Shaping a minibinder against a Sel1 repeat protein

The target is a Sel1 repeat family protein from Maritimibacter sp. 55A14. Its site runs across several helices and their connecting loops, and the binder is a 70-residue miniprotein.

Target sequence: MPRRCIAVFLTGTLLFAGGTLSAGDFDAGAEAAAEGDFATAIKKWRPVAEAGNSVAQHNLGVIYRNGLGVPINYEEAAKWSLRAAENGHAAAQNNLGVMYSYGHGVPANDAEAARWYERAARQGHAAGQYNLGKSLEEGKGVPRDLLAAHMWFRLAEVNGSTRARRARIALEEELTAKEIATADDLSRDCRASDYKECNLNKPRQE

Starting binder: MDEELKEKLKELRQKNLKDPSEIPDDELSELASLIKKDKGQVLFLAESEDVDIDDPDEFREFVYRFLKRK

This is the structural model for those sequences.
Amino acid sequence: MPRRCIAVFLTGTLLFAGGTLSAGDFDAGAEAAAEGDFATAIKKWRPVAEAGNSVAQHNLGVIYRNGLGVPINYEEAAKWSLRAAENGHAAAQNNLGVMYSYGHGVPANDAEAARWYERAARQGHAAGQYNLGKSLEEGKGVPRDLLAAHMWFRLAEVNGSTRARRARIALEEELTAKEIATADDLSRDCRASDYKECNLNKPRQE
Amino acid sequence: MDEELKEKLKELRQKNLKDPSEIPDDELSELASLIKKDKGQVLFLAESEDVDIDDPDEFREFVYRFLKRK
Repeated sequence: MPRRCIAVFLTGTLLFAGGTLSAGDFDAGAEAAAEGDFATAIKKWRPVAEAGNSVAQHNLGVIYRNGLGVPINYEEAAKWSLRAAENGHAAAQNNLGVMYSYGHGVPANDAEAARWYERAARQGHAAGQYNLGKSLEEGKGVPRDLLAAHMWFRLAEVNGSTRARRARIALEEELTAKEIATADDLSRDCRASDYKECNLNKPRQE
Repeated sequence: MDEELKEKLKELRQKNLKDPSEIPDDELSELASLIKKDKGQVLFLAESEDVDIDDPDEFREFVYRFLKRK
């Protein structure tokens, strides 16, 4: 018996019955990319990405942004990264933020960069949390806020970012012990709420 | 894959490293340059995982994981 419906499960997103060919295309694209054959990876992933698969969309964004098997094309990369980011793909949200920060494929816009970093950060994406922390530390696209920056660096550090640890330590030289304790309390509340309650202006109940 | 990158990865695998700290910073710098030049599988994986290959600590951990893959 053919395994058409079960094959969809191997690559993540559930598809319509007619989408079983797209699931095979996702796996073939992944195999091609693992072998460095990005021309084949693009060919296989494009129809899957057009059908709404956010992982394929993210992967195409990576390919075009870095010129893997094709010339660098920031406009194409931004289009695919935006689709993936709108579908909730955290790494793509972070990457789109970086593209806004540099003006790659989109006009440079620090406010848009910070908004996309925040969406990634609220999904627990360590690179997005670090980048949001940097935006807050530098006041790029958002008002400068060193306690919020410390909170996000701590969260990124907990999620495995070593560069966030270094940034937090450096930032602590500009903060009082009370400010550090406040920011760390807020980071714990933010994480405990699954990143829903990360507002420094919100009064604590105790 | 670029031949210089292949040879560097082969050399590192043959060392049978036990810990990421056994990879020196100068070898990490050289490897980062080689994977950017190669624009192949290794760069794709690092970029897909949002690894900052210019940050020695993040990149060292990524390289160690990659060398242990088959």

Nothing here is measured: the structures are models, and every verdict on binding is a computed estimate. Each variant is built on, and compared with, the best design so far, called the template.

S48I alters a serine in the binder's third helix whose backbone hydrogen-bonds to target His58. The substitution is expected to help, and it enters the template. Ile48 packs against target Asn59 and Val62, probably covering surface that serine is too small and polar to bury.

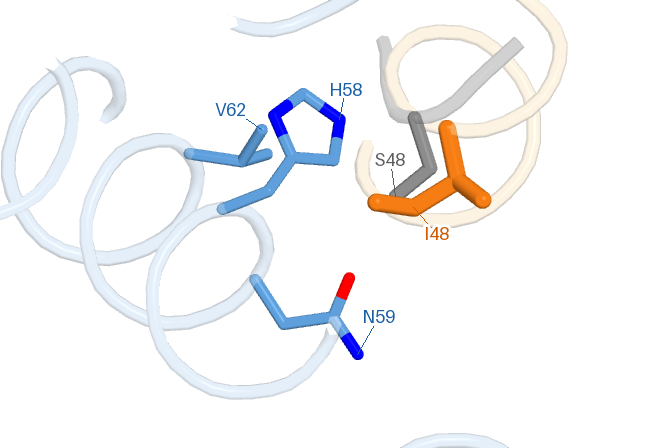
S48I beside target His58, Asn59 and Val62, with the old side chain gray, the new one orange and the target's residues blue. Each close-up shows one of several predicted models, with close polar atoms joined by dashes; the discussion ignores those that don't recur across predictions.

F44G+I48R replaces that isoleucine along with binder Phe44, which lies among target Ala33, Phe38, Trp45, Asn59, Val62, Ile63 and Leu68. The pair is expected to hurt badly, and no reliable binding geometry emerges. Glycine would vacate a largely nonpolar pocket while arginine brings a charge alongside it; either could be responsible.

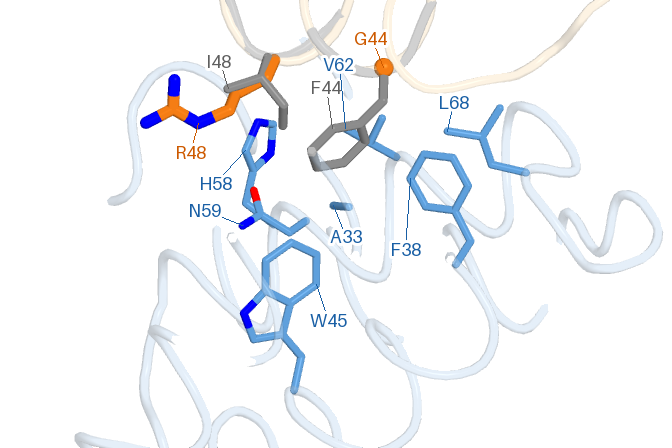
F44G+I48R overlaid on the template's pose, near target Phe38, Trp45, Asn59 and Val62.

In I48V+D57I, binder Ile48 is again changed, as is Asp57 of the fourth helix, which touches target Thr162 and forms a salt bridge with Arg166. This is expected to hurt. Val48 reaches target Val62 but not Asn59, and Ile57 keeps Thr162 but cannot pair with arginine. Both losses plausibly contribute.

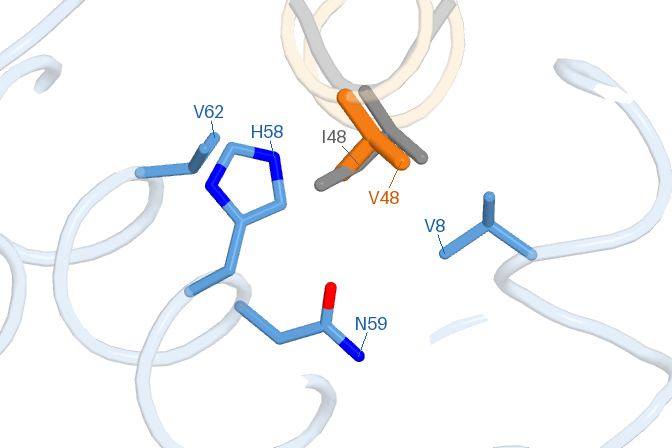
I48V with target His58, Asn59 and Val62.

K39M+F44I combines a change at binder Lys39, a loop residue that grazes the target around Phe38 and Leu68, with an aliphatic replacement for the Phe44 ring. A large penalty is expected, and the binder's placement becomes uncertain. Isoleucine may fill the pocket poorly, though the methionine's share is unknown.

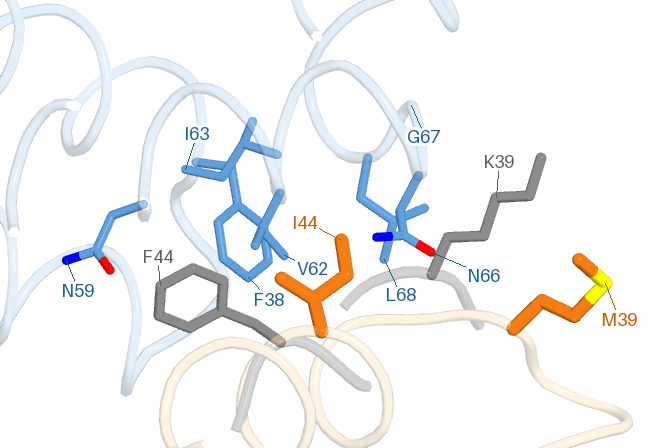
K39M+F44I near target Phe38, Val62, Ile63 and Leu68.

F44H exchanges the ring lying against target Phe38 and Trp45 for an imidazole. On its own, it is expected to hurt severely, leaving no dependable pose. Histidine is smaller and more polar than phenylalanine, so aromaticity alone appears insufficient.

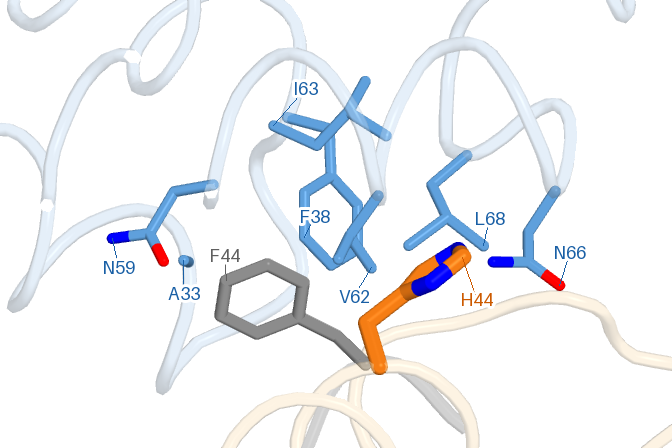
F44H superposed on the template's pose, among target Phe38, Val62, Ile63 and Leu68.

I23D+F44S pairs serine at the same pocket position with a change at binder Ile23, a loop residue without steady target contact. Again the expected harm is large and the pose unresolved. Serine would leave the pocket mostly empty, and Asp23 might also disturb the binder's fold.

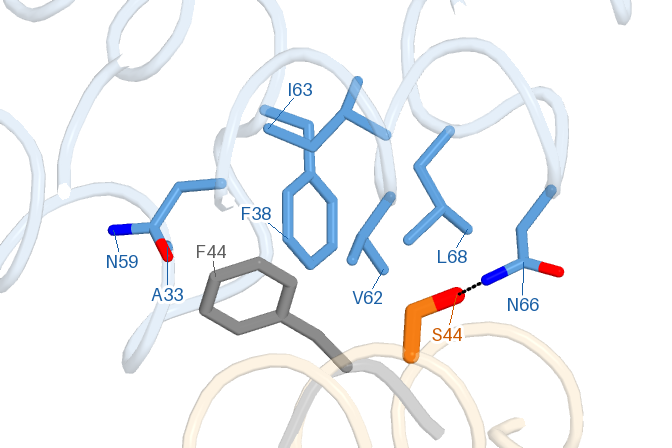
F44S with target Phe38, Val62, Ile63 and Leu68.

K39E+Q41E+L43I+D52E changes the binder's peripheral Lys39 and three better-connected residues. Gln41 touches target Ala34 and Glu35 and hydrogen-bonds to the Gly36 backbone, Leu43 rests on target Asn66, and Asp52 pairs with target Arg163. Together they are expected to hurt greatly, with no trustworthy complex to inspect. Added negative charge near target Glu35 is one possible cause.

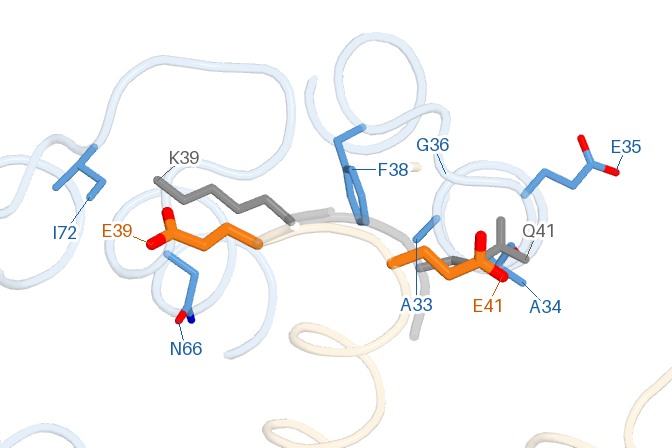
K39E and Q41E near target Ala34, Glu35, Gly36 and Phe38.

F44T puts a small, branched residue in place of the ring that spans target Phe38, Trp45, Val62 and Ile63. This is expected to hurt sharply. The binder shifts, and Thr44 touches target Phe38 and Leu68 and hydrogen-bonds to Asn66. That bond apparently cannot repay the lost packing on Trp45, Val62 and Ile63.

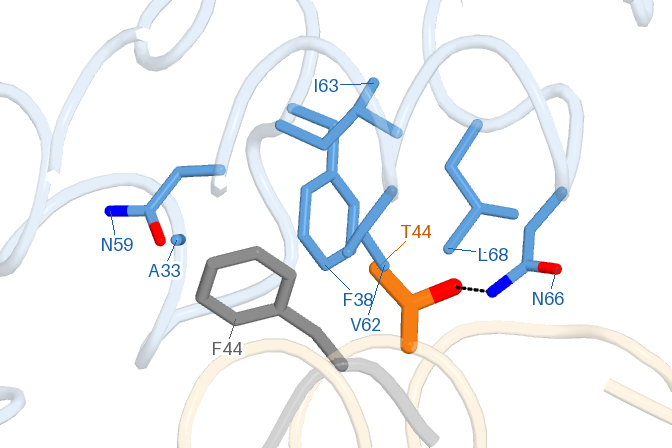
F44T among target Phe38, Val62, Asn66 and Leu68.

Q41E+I48S+D52N+Y64F revisits binder Gln41 (bonded to target Gly36), Ile48 (on target Asn59 and Val62) and Asp52 (paired with target Arg163), and alters Tyr64, which has no stable target contact. The set is expected to hurt. Glu41 retains only target Ala34, Ser48 reverts to its backbone bond with His58, and Asn52 merely brushes Arg163. Undoing S48I probably matters, but so may the missing salt bridge.

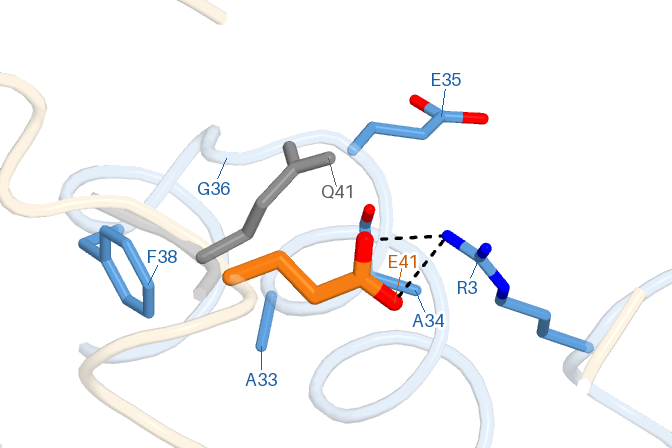
Q41E beside target Ala34, Glu35 and Gly36.

L43A+E47D+D57S+E58P affects binder Leu43, on target Asn66; Glu47, which touches target Val62 and Asn66 and pairs with Arg65; Asp57, paired with target Arg166; and Glu58, loosely near target Arg163. Heavy damage to binding is expected, and no convincing pose results. Shortened side chains could lose their partners, and proline could distort the fourth helix.

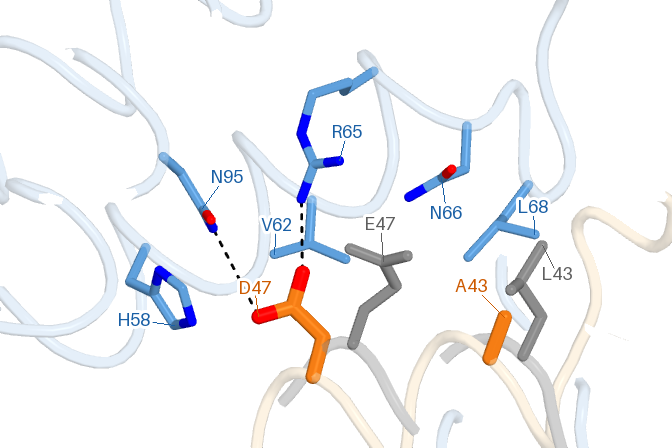
L43A and E47D near target Val62, Arg65 and Asn66.

D55N+E58N neutralizes two binder acids: Glu58, at the edge of the interface, and the loop residue Asp55, which hydrogen-bonds to target Thr162 and pairs with Arg166. The model expects this to hurt. Asn55 bonds to target Thr162 and the Gly160 backbone but loses the salt bridge, while Asn58 hardly reaches the target. This arginine-rich patch seems to prefer charged partners.

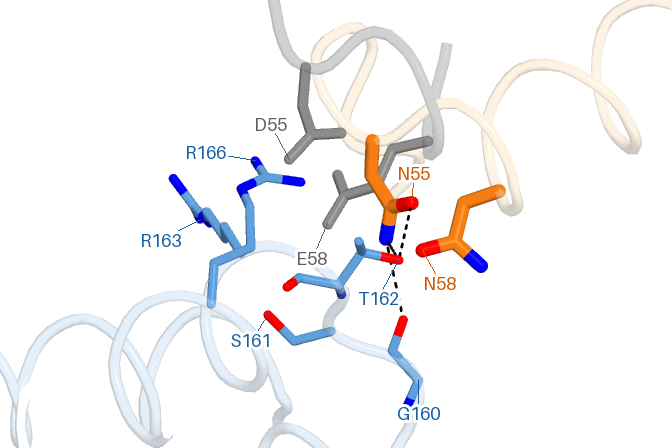
D55N+E58N with target Gly160, Thr162, Arg163 and Arg166.

K39E+I48L reverses the charge of binder Lys39, lightly touching the target near Leu68, and swaps Ile48, on target Asn59 and Val62, for its isomer. The pair is expected to hurt a great deal. Yet Leu48 keeps the same partners and Glu39 remains marginal, so the contacts do not explain the drop.

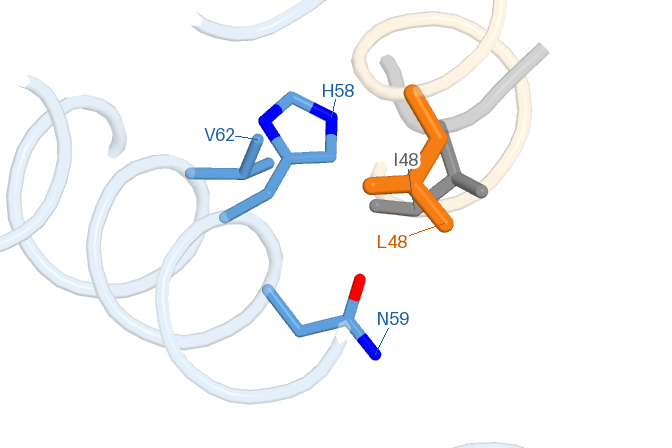
I48L beside target His58, Asn59 and Val62.

Q41V+D50N changes binder Gln41, which lies along target Ala34 to Gly36, and the loop residue Asp50, hydrogen-bonded to target His125. It is expected to help, and both substitutions are carried forward. Val41 packs on target Ala34, and Asn50 sits against target Ala91 and hydrogen-bonds to Asn94, Asn95 and His125. An amide can both donate and accept hydrogen bonds, which likely suits this polar cluster, although Val41 may share the credit.

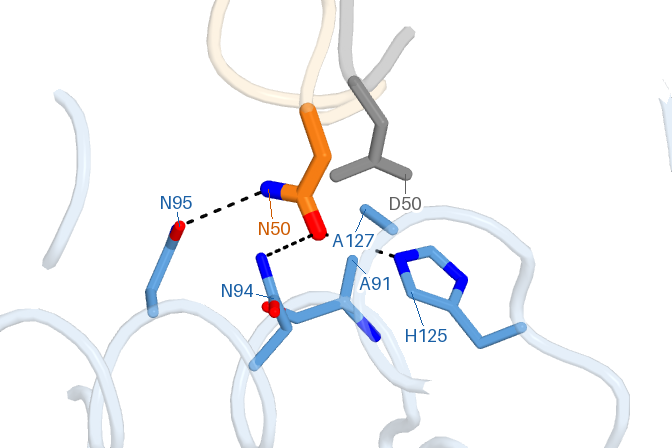
D50N among target Ala91, Asn94, Asn95 and His125.

L45M+E47D+E49Q+N50E replaces that newly bonded asparagine together with binder Leu45 (on target Ile6), Glu47 (paired with target Arg65) and Glu49 (skimming target Phe9). These are expected to hurt substantially, and the model cannot place the binder with confidence. A longer, charged residue at position 50 may break the hydrogen-bond network, but its effect is not isolated.

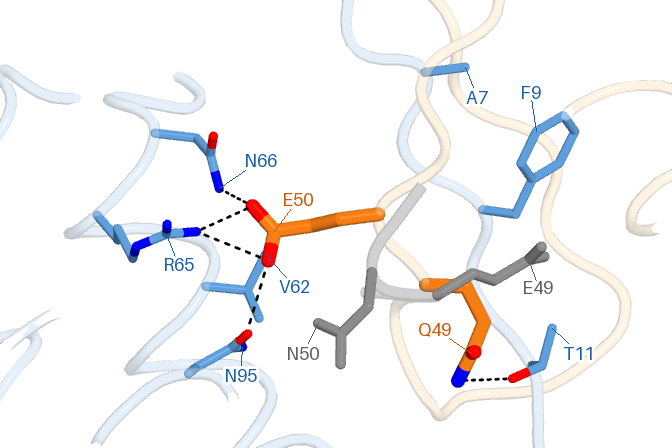
E49Q and N50E near target Phe9, Arg65, Asn66 and Asn95.

F44P substitutes proline for the binder ring packed on target Phe38, Trp45 and their neighbours. It is expected to hurt drastically, and no credible pose is found. Proline would underfill the pocket and probably strain the third helix as well.

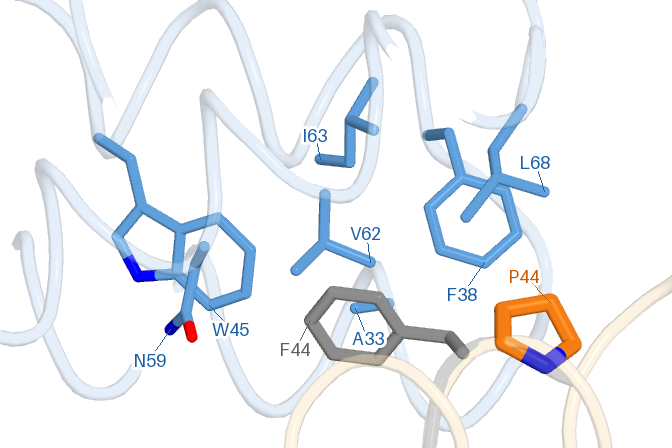
F44P with target Phe38, Trp45, Val62 and Ile63.

V41I+E47L+E61K+F66Y alters binder Val41, on target Ala34, and Glu47, which pairs with target Arg65 and touches Asn66, plus binder Glu61 and Phe66, neither in steady contact. The combination is expected to help and becomes the template. Ile41 covers target Ala33 and Ala34, while Leu47 gives up the salt bridge and packs on target Val62 and Asn66. Lys61 only grazes the target, and Tyr66 makes no lasting contact. Broader nonpolar packing is the likely benefit, though no single substitution can be credited.

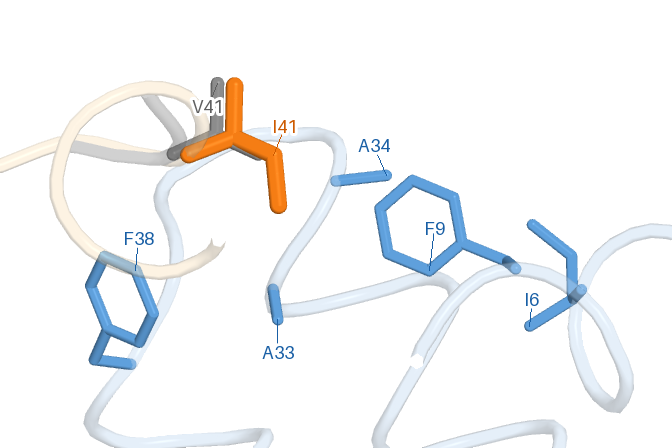
V41I beside target Ala33, Ala34 and Phe38.

This template is the best design overall. It carries Q41I+E47L+S48I+D50N+E61K+F66Y relative to the start, its interface is modelled with confidence, and it is predicted to bind far better.

Final binder: MDEELKEKLKELRQKNLKDPSEIPDDELSELASLIKKDKGIVLFLALIENVDIDDPDEFRKFVYRYLKRK

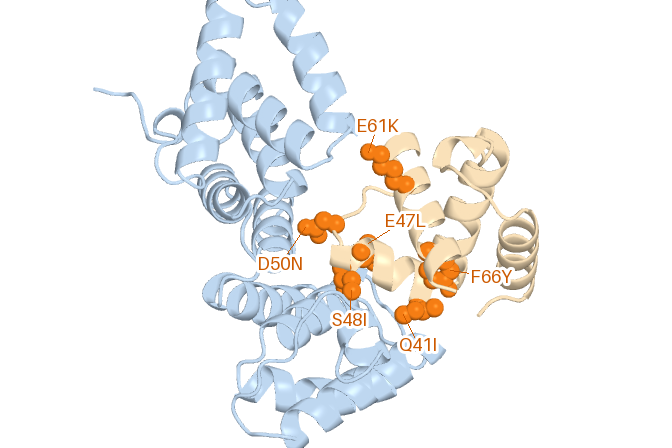
The final complex, with the target pale blue, the binder pale orange and side chains that differ from the start as orange spheres.

The predictions favor a nonpolar face on the binder's third helix, anchored by Phe44 in the pocket formed by target Phe38, Trp45, Val62, Ile63 and Leu68. Around it belong aliphatic side chains: Ile41 over target Ala33 and Ala34, Leu47 on target Val62 and Asn66, and Ile48 against target Leu10, His58 and Val62. Further along, they favor a neutral amide at binder position 50 for target Asn94, Asn95 and His125, then acids at binder positions 52 and 58 for target Arg163 and at 55 and 57 for target Arg166.

Above all, the predictions argue against replacing binder Phe44, since every variant that does so fares far worse. With less certainty, because these substitutions come only in combinations, they also discourage removing the acids that face target Arg163 and Arg166, exchanging binder Ile48 or Lys39, and shortening binder position 47 to aspartate.